Mutating a minibinder against a SleB domain-containing cell wall hydrolase

The binder covers a mostly helical surface on a cell wall hydrolase SleB domain-containing protein from a Prolixibacteraceae bacterium. A helix near the target's N-terminus presents aromatic and aliphatic side chains, and neighboring helices and loops extend the patch.

Target sequence: MDGRKPLQDYAEITFMALTIWREARGESMIGKAGVAHSILNRVKHPKWWGKTVMEVLFKKWQYSSLTDPNDPQLTTWPKSDPLWRECLTVAHDVYYGLMDNPVPGSDSYHDISIPSPKWATPDMFVRQVGRLKFYNVDKDYEA

Starting binder, 68 residues: SNVMKIIKFLYKVFRLYFKDLFDEYDDGEVVVIDEEAVNKALEKFAKQAGLTLEELQEELEKMILEGQ

Predicted starting complex, target first:
């Protein structure tokens, strides 16, 4: 044990990891880091997103895998999936600033399998990593 | 293992504590999920699970670092 880790930080890391697992478990470590950083970018620029990781993640309509009863991921759990450990490592390292942000400024993403949402205009595009396209939709930061 | 039970139970406690966030506009109220609200939910979970907050922290830390 390398020092004090507040219980709240660990709870937030746990739910960041669950979000990565449900939405990006098959992505590279770089893609997983992009998802984790997009969550933290929302916290840093809270406007209407939320002021904490928990508020950002549980805001209705934002992360359907956590909040939408019609999303089939809502009831999935990692159990013994070896990809869970990767998700935990990425969430932990991103949360503590130990992993670079591959998608600077991004606050949103979608899988390439769906049509580009209305909010996803070309001028907001940051980068595609694997199957995820990342965007900076809130360019007017109020941090 | 116990760790997955902890995650599921913690999720259930957060869902019940923040019920309005999971309801589809049934009553229209939204609970603000600030640091105090999260801490209160963790305290409720620890009490229901028969754990101290330190024990809960150790279990989450072990999960996060386990298999390193």
């Amino acid at each position: 044990m390398d020092g004090r880790k507040p219980l709240q930080d660990y709870a937030e890391i746990t739910f960041m990891a669950l979000t990565i697992w449900r939405e990006a478990r098959g992505e590279s470590m770089i893609g997983k880091a992009g998802v984790a950083h997009s969550i933290l970018n929302r916290v840093k620029h809270p406007k209407w997103w939320g002021k904490t990781v928990m508020e950002v993640l549980f805001k209705k309509w934002q992360y359907s895998s956590l909040t939408d009863p019609n999303d089939p991921q809502l009831t999935t759990w990692p159990k013994s999936d070896p990809l869970w450990r990767e998700c935990l490592t990425v969430a932990h390292d991103v949360y503590y600033g130990l992993m670079d942000n591959p998608v600077p400024g991004s606050d949103s993403y979608h899988d390439i399998s769906i049509p580009s949402p209305k909010w996803a205009t070309p001028d907001m595009f940051v980068r595609q990593v694997g199957r995820l396209k990342f965007y900076n939709v809130d360019k007017d930061y109020e941090a | 293992s116990n760790v997955m039970k902890i995650i599921k139970f913690l999720y259930k406690v957060f869902r019940l504590y923040f019920k309005d966030l999971f309801d589809e506009y049934d009553d229209g109220e939204v609970v603000v999920i600030d640091e105090e609200a999260v801490n209160k939910a963790l305290e409720k979970f620890a009490k229901q699970a028969g754990l101290t907050l330190e024990e809960l922290q150790e279990e989450l830390e072990k999960m996060i670092l386990e298999g390193q």

Every structure and binding outcome here is a prediction from a modeled interface, not a measurement. Each step mutates the current lead, initially the starting binder.

Step 1 combines E35->H and I64->W, and is predicted to weaken binding severely. In the lead, E35 on binder helix 2 touches target Q8, while I64 on helix 3 rests against target Y10, I13 and H92. The variant cannot be placed reliably, and this step alone cannot tell which mutation is responsible.

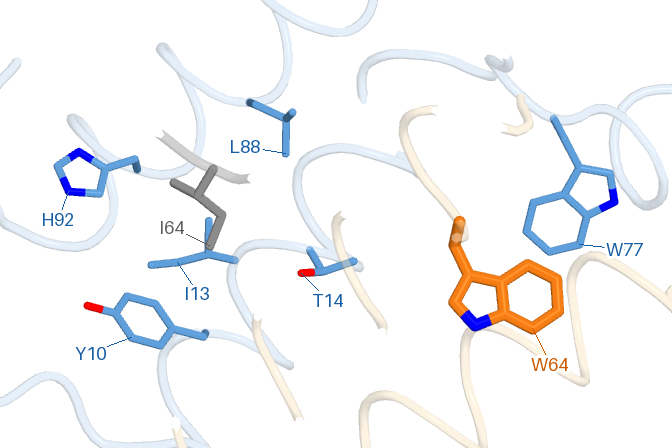
I64->W overlaid on the earlier pose, with the old side chain gray, the new one orange, and target Y10, I13, T14, W77, L88 and H92 blue. Dashes in these pictures mark polar contacts in a single prediction; only those that persist from model to model count as bonds in the text.

Step 2, E54->D on helix 3, leaves predicted binding about the same. The glutamate has no stable partner and the shorter aspartate only grazes target R4, so little seems to depend on this swap. The lead keeps E54.

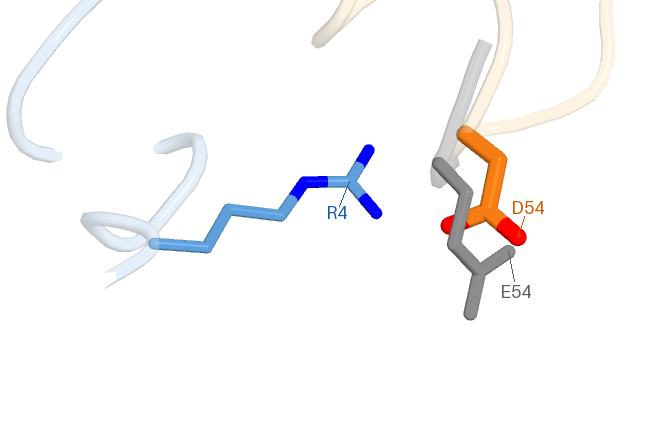
E54->D beside target R4.

In step 3, L10->N on helix 1 underperforms badly in silico. The leucine lies against target F15, whereas the asparagine variant finds no convincing position. A polar amide is probably a poor substitute for hydrocarbon against that ring.

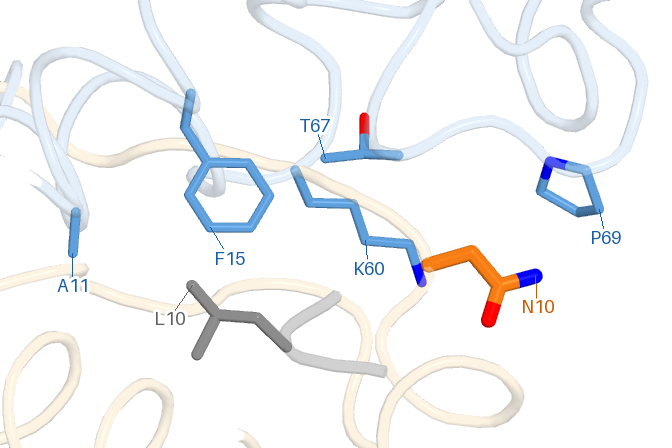
L10->N overlaid on the earlier pose, with target A11, F15, K60, T67 and P69.

Step 4 pairs L10->Y with V32->N and is predicted to diminish binding. The tyrosine keeps target F15 and reaches A11, and binder loop residue 32 goes from brushing target E55 to hydrogen bonding with K51. Despite some gains elsewhere, binder F14 loses target F15, and the backbone hydrogen bond of binder I33 moves from target T52 to E55. The larger ring may crowd its neighbors, but neither mutation is tested alone. Both are dropped.

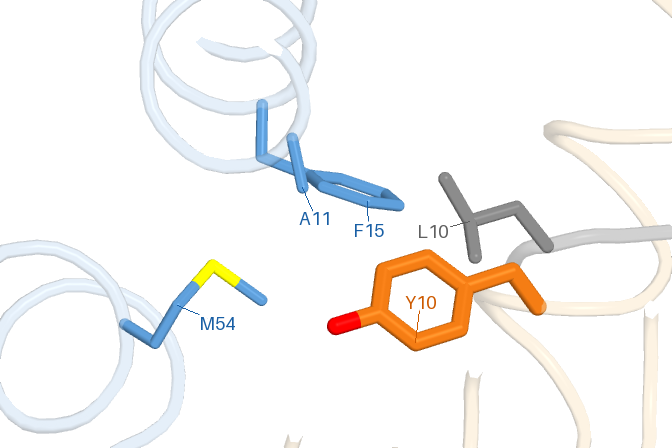
L10->Y with target A11, F15 and M54.

Step 5 tries L10->W, which is predicted to weaken binding sharply. No dependable arrangement replaces the leucine's contact with target F15. Taken together, the substitutions here suggest a site suited to a nonpolar side chain of moderate size.

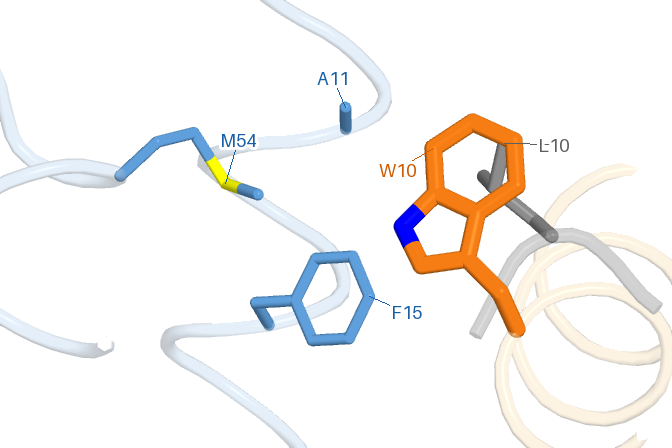
L10->W with target A11, F15 and M54.

With I33->L and E35->S, step 6 performs on a par with the lead in silico. In the binder's loop, leucine preserves the backbone hydrogen bond to target T52 and the contacts with M54 and E55, and adds F58. The serine only skims target Q8, which the glutamate rested against. The pair appears tolerated but is not carried forward.

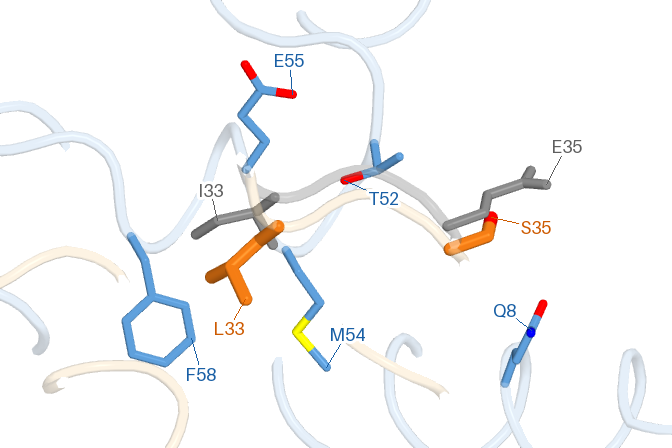
I33->L and E35->S with target Q8, T52, M54, E55 and F58.

Step 7, I64->Q, is predicted to diminish binding greatly. The isoleucine sits among target Y10, I13 and H92, and with glutamine the binder has no credible placement. Those rings and the aliphatic side chain presumably need a nonpolar partner.

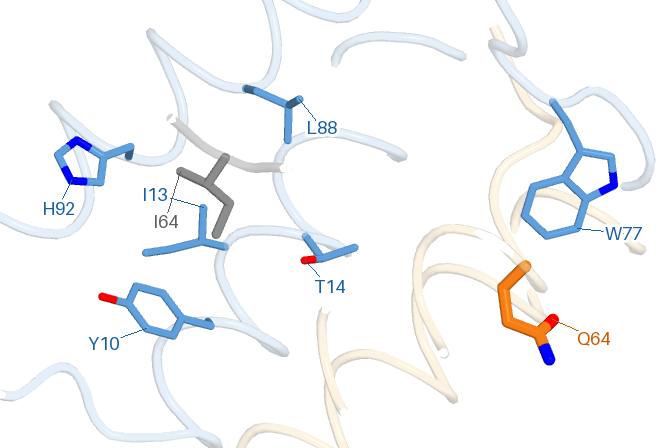
I64->Q overlaid on the earlier pose, with target Y10, I13, T14, W77, L88 and H92.

Step 8 makes I64->W alone, and it underperforms by a wide margin in silico. Again the isoleucine's packing gives way to an unreliable model, so this mutation suffices to account for step 1. Hydrophobicity is apparently not enough, and the indole may be too bulky for the site.

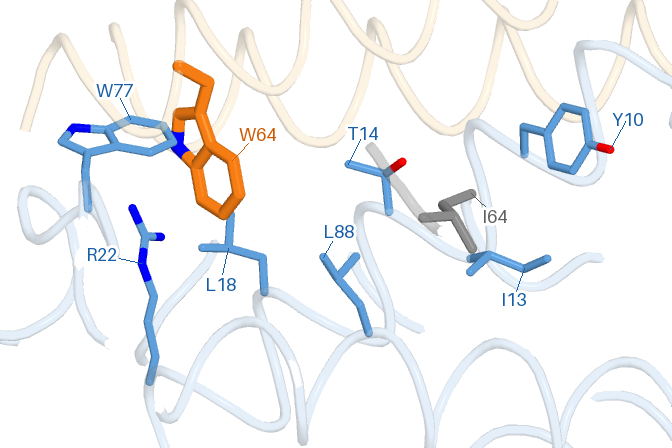
I64->W overlaid on the earlier pose, with target Y10, I13, T14, L18, R22, W77 and L88.

In step 9, E35->F makes little difference to predicted binding. The ring retains target Q8 and adds T52, but binder I33 loses its hydrogen bond to that threonine, and target M54 trades binder I33 and V38 for F18. Gains and losses may cancel, and the starting binder remains the lead.

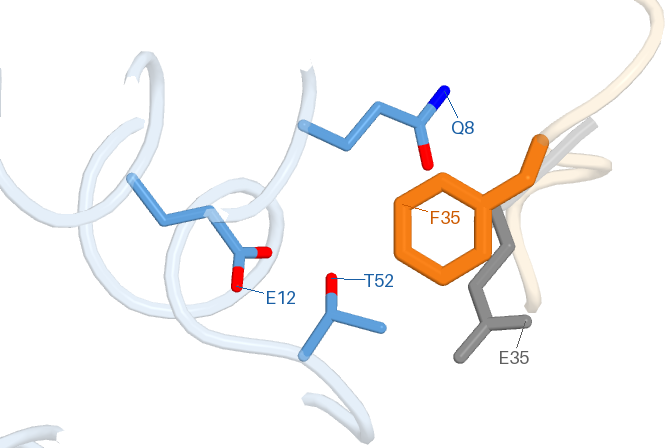
E35->F with target Q8, E12 and T52.

Step 10, Y11->F on helix 1, is predicted to strengthen binding. The tyrosine contacts target F15, F58 and W77 and hydrogen bonds to the backbone of L66. Phenylalanine gives up that bond, keeps the aromatic partners and also settles against target L18, L66 and L74. Nearby, binder R15 gains target L74. Removing the hydroxyl probably lets the ring seat better in this largely hydrophobic pocket. This variant becomes the current lead.

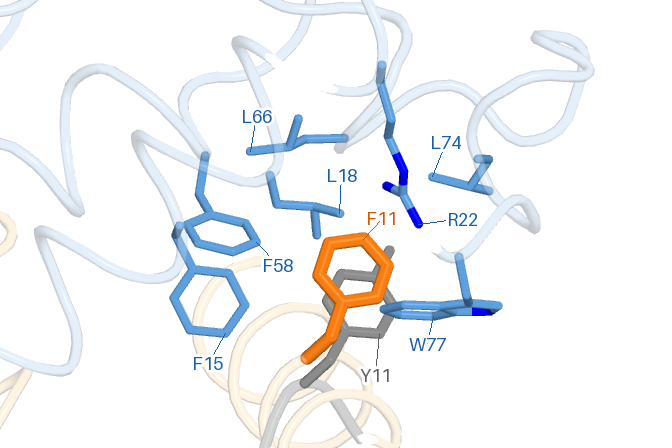
Y11->F among target F15, L18, R22, F58, L66, L74 and W77.

Step 11 introduces Q57->M on helix 3 and is predicted to weaken binding drastically. The glutamine lies along target P6, L7 and Y10 and hydrogen bonds to the L7 backbone, while the methionine variant has no trustworthy placement. This spot may prefer a polar tip on the side chain.

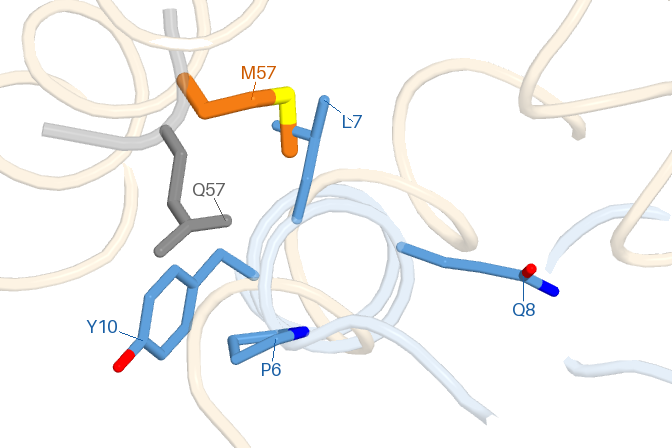
Q57->M overlaid on the earlier pose, with target P6, L7, Q8 and Y10.

In step 12, F11->N together with E61->D underperforms heavily in silico. In the lead, F11 fills the hydrophobic pocket, and E61 on helix 3 both touches and hydrogen bonds to target Y10. The variant's contacts are too uncertain to read. Losing the ring is the likelier cause on chemical grounds, though the shorter acid could contribute.

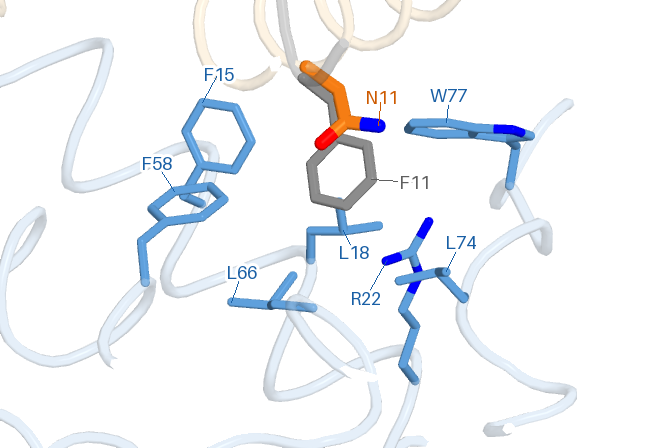
F11->N with target F15, L18, R22, F58, L66, L74 and W77.

Step 13, F11->I, is predicted to diminish binding steeply. Isoleucine holds none of the ring's contacts steadily, the binder shifts, and its F14 loses target F58. The pocket seems to need the reach and flat face of an aromatic ring, which a short branched side chain cannot supply.

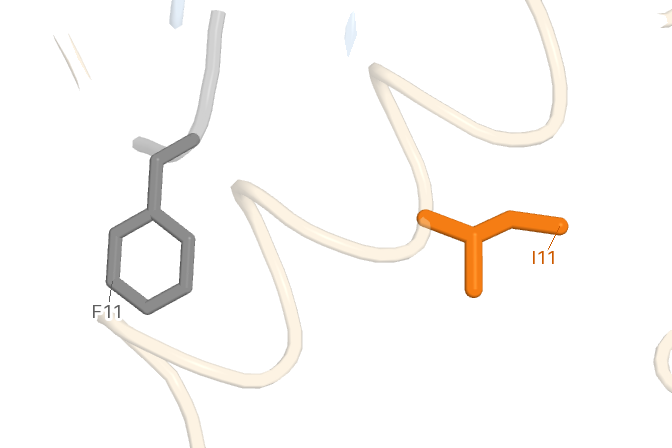
F11->I with the old binder overlaid on the new pose and no target residue near enough to draw.

Step 14 makes L16->S on helix 1 and is predicted to boost binding. Neither side chain has a lasting contact with the target. The adjacent binder R15 gains a hydrogen bond to the backbone of target L66, while binder Q57 loses target P6. A small adjustment of the helix might be responsible, but direct contacts do not explain the gain. S16 joins F11 in the current lead.

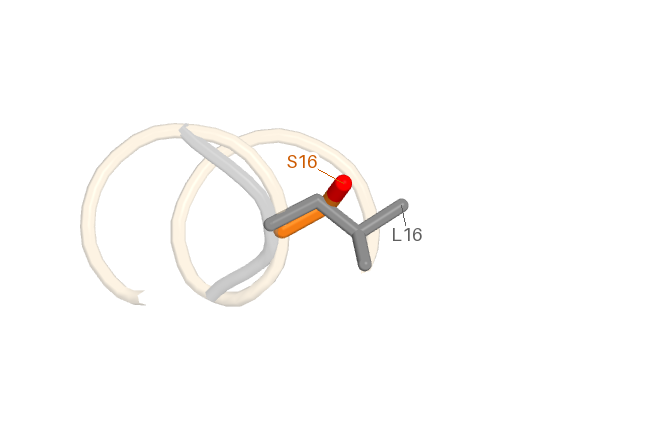
L16->S, with no target residue near enough to draw.

After Q57->E in step 15, predicted binding is essentially unchanged. Glutamate meets target L7 and Y10 just as glutamine does, which fits a preference for a polar side chain of this shape. The lead stays as it is.

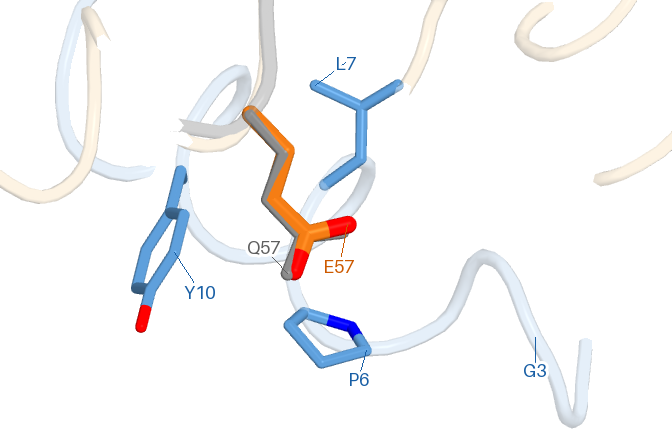
Q57->E with target G3, P6, L7 and Y10.

Step 16 combines Q57->E with E61->K and outperforms the lead in silico. Binder residue 57 keeps target L7 and Y10, the lysine still lies against target Y10 without the glutamate's hydrogen bond, and binder M4 gains target W77. Since Q57->E alone was neutral, the gain points to the lysine, by itself or with E57. The two sit about a helical turn apart, where opposite charges could steady helix 3, though the target contacts offer no clear explanation. Both mutations enter the current lead.

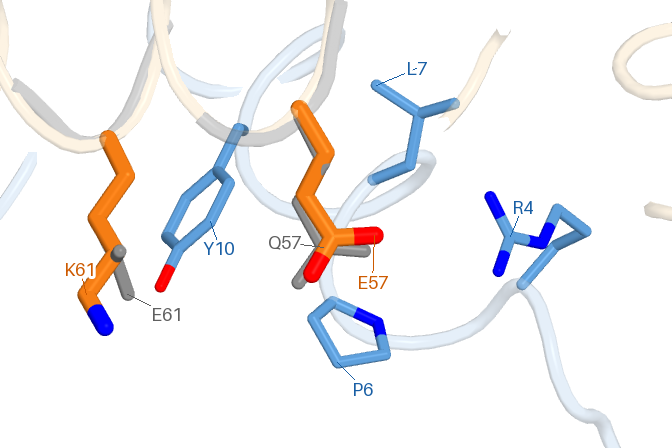
Q57->E and E61->K with target R4, P6, L7 and Y10.

Step 17, L53->T on helix 3, is predicted to weaken binding. Leucine spans target R4 and L7, whereas threonine reaches only L7. Some contacts form elsewhere, but binder M4 loses target K79 and W84, and binder F11 loses target L18. The smaller, more polar residue probably supports this edge less well, so the lead keeps L53.

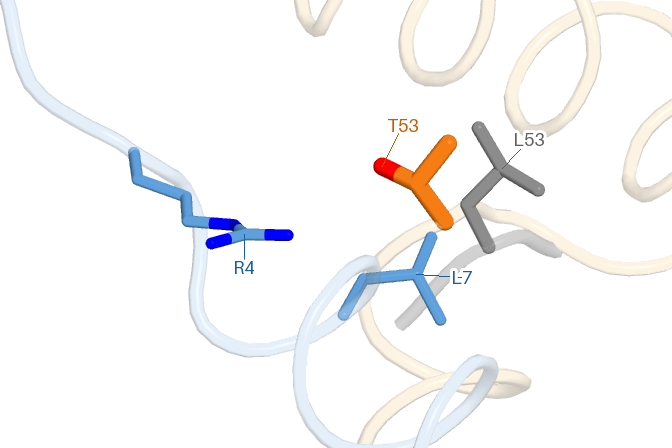
L53->T with target R4 and L7.

The best design overall comes from step 16. It carries Y11->F, L16->S, Q57->E and E61->K, far outperforms the starting binder in silico, and has a confidently modeled interface.

Final binder: SNVMKIIKFLFKVFRSYFKDLFDEYDDGEVVVIDEEAVNKALEKFAKQAGLTLEELEEELKKMILEGQ

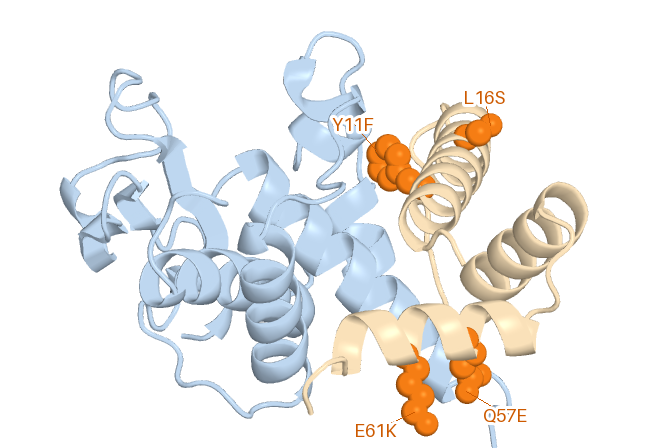
The final complex, with the target pale blue, the binder pale orange and the side chains that differ from the start as orange spheres.

Against this target, the predictions favor well-fitted hydrophobic side chains on binder helices 1 and 3. Position 11 does best with phenylalanine, in the pocket lined by target F15, L18, F58, L66, L74 and W77. Medium-sized aliphatic residues are favored around it: leucine at 10 against target F15, leucine at 53 against target R4 and L7, and isoleucine at 64 among target Y10, I13 and H92. The binder's loop adds backbone hydrogen bonds from position 33 to target T52 and E55.

The models also favor glutamine or glutamate at binder position 57, lysine at 61 when paired with E57, and serine at 16, away from direct contact. Positions 35 and 54 look more permissive. The predictions argue against asparagine or tryptophan at 10, a nonaromatic residue at 11, threonine at 53, methionine at 57, and glutamine or tryptophan at 64. Preserving every hydrogen bond does not appear necessary, since those from binder Y11 and E61 both disappear in steps that improve predicted binding.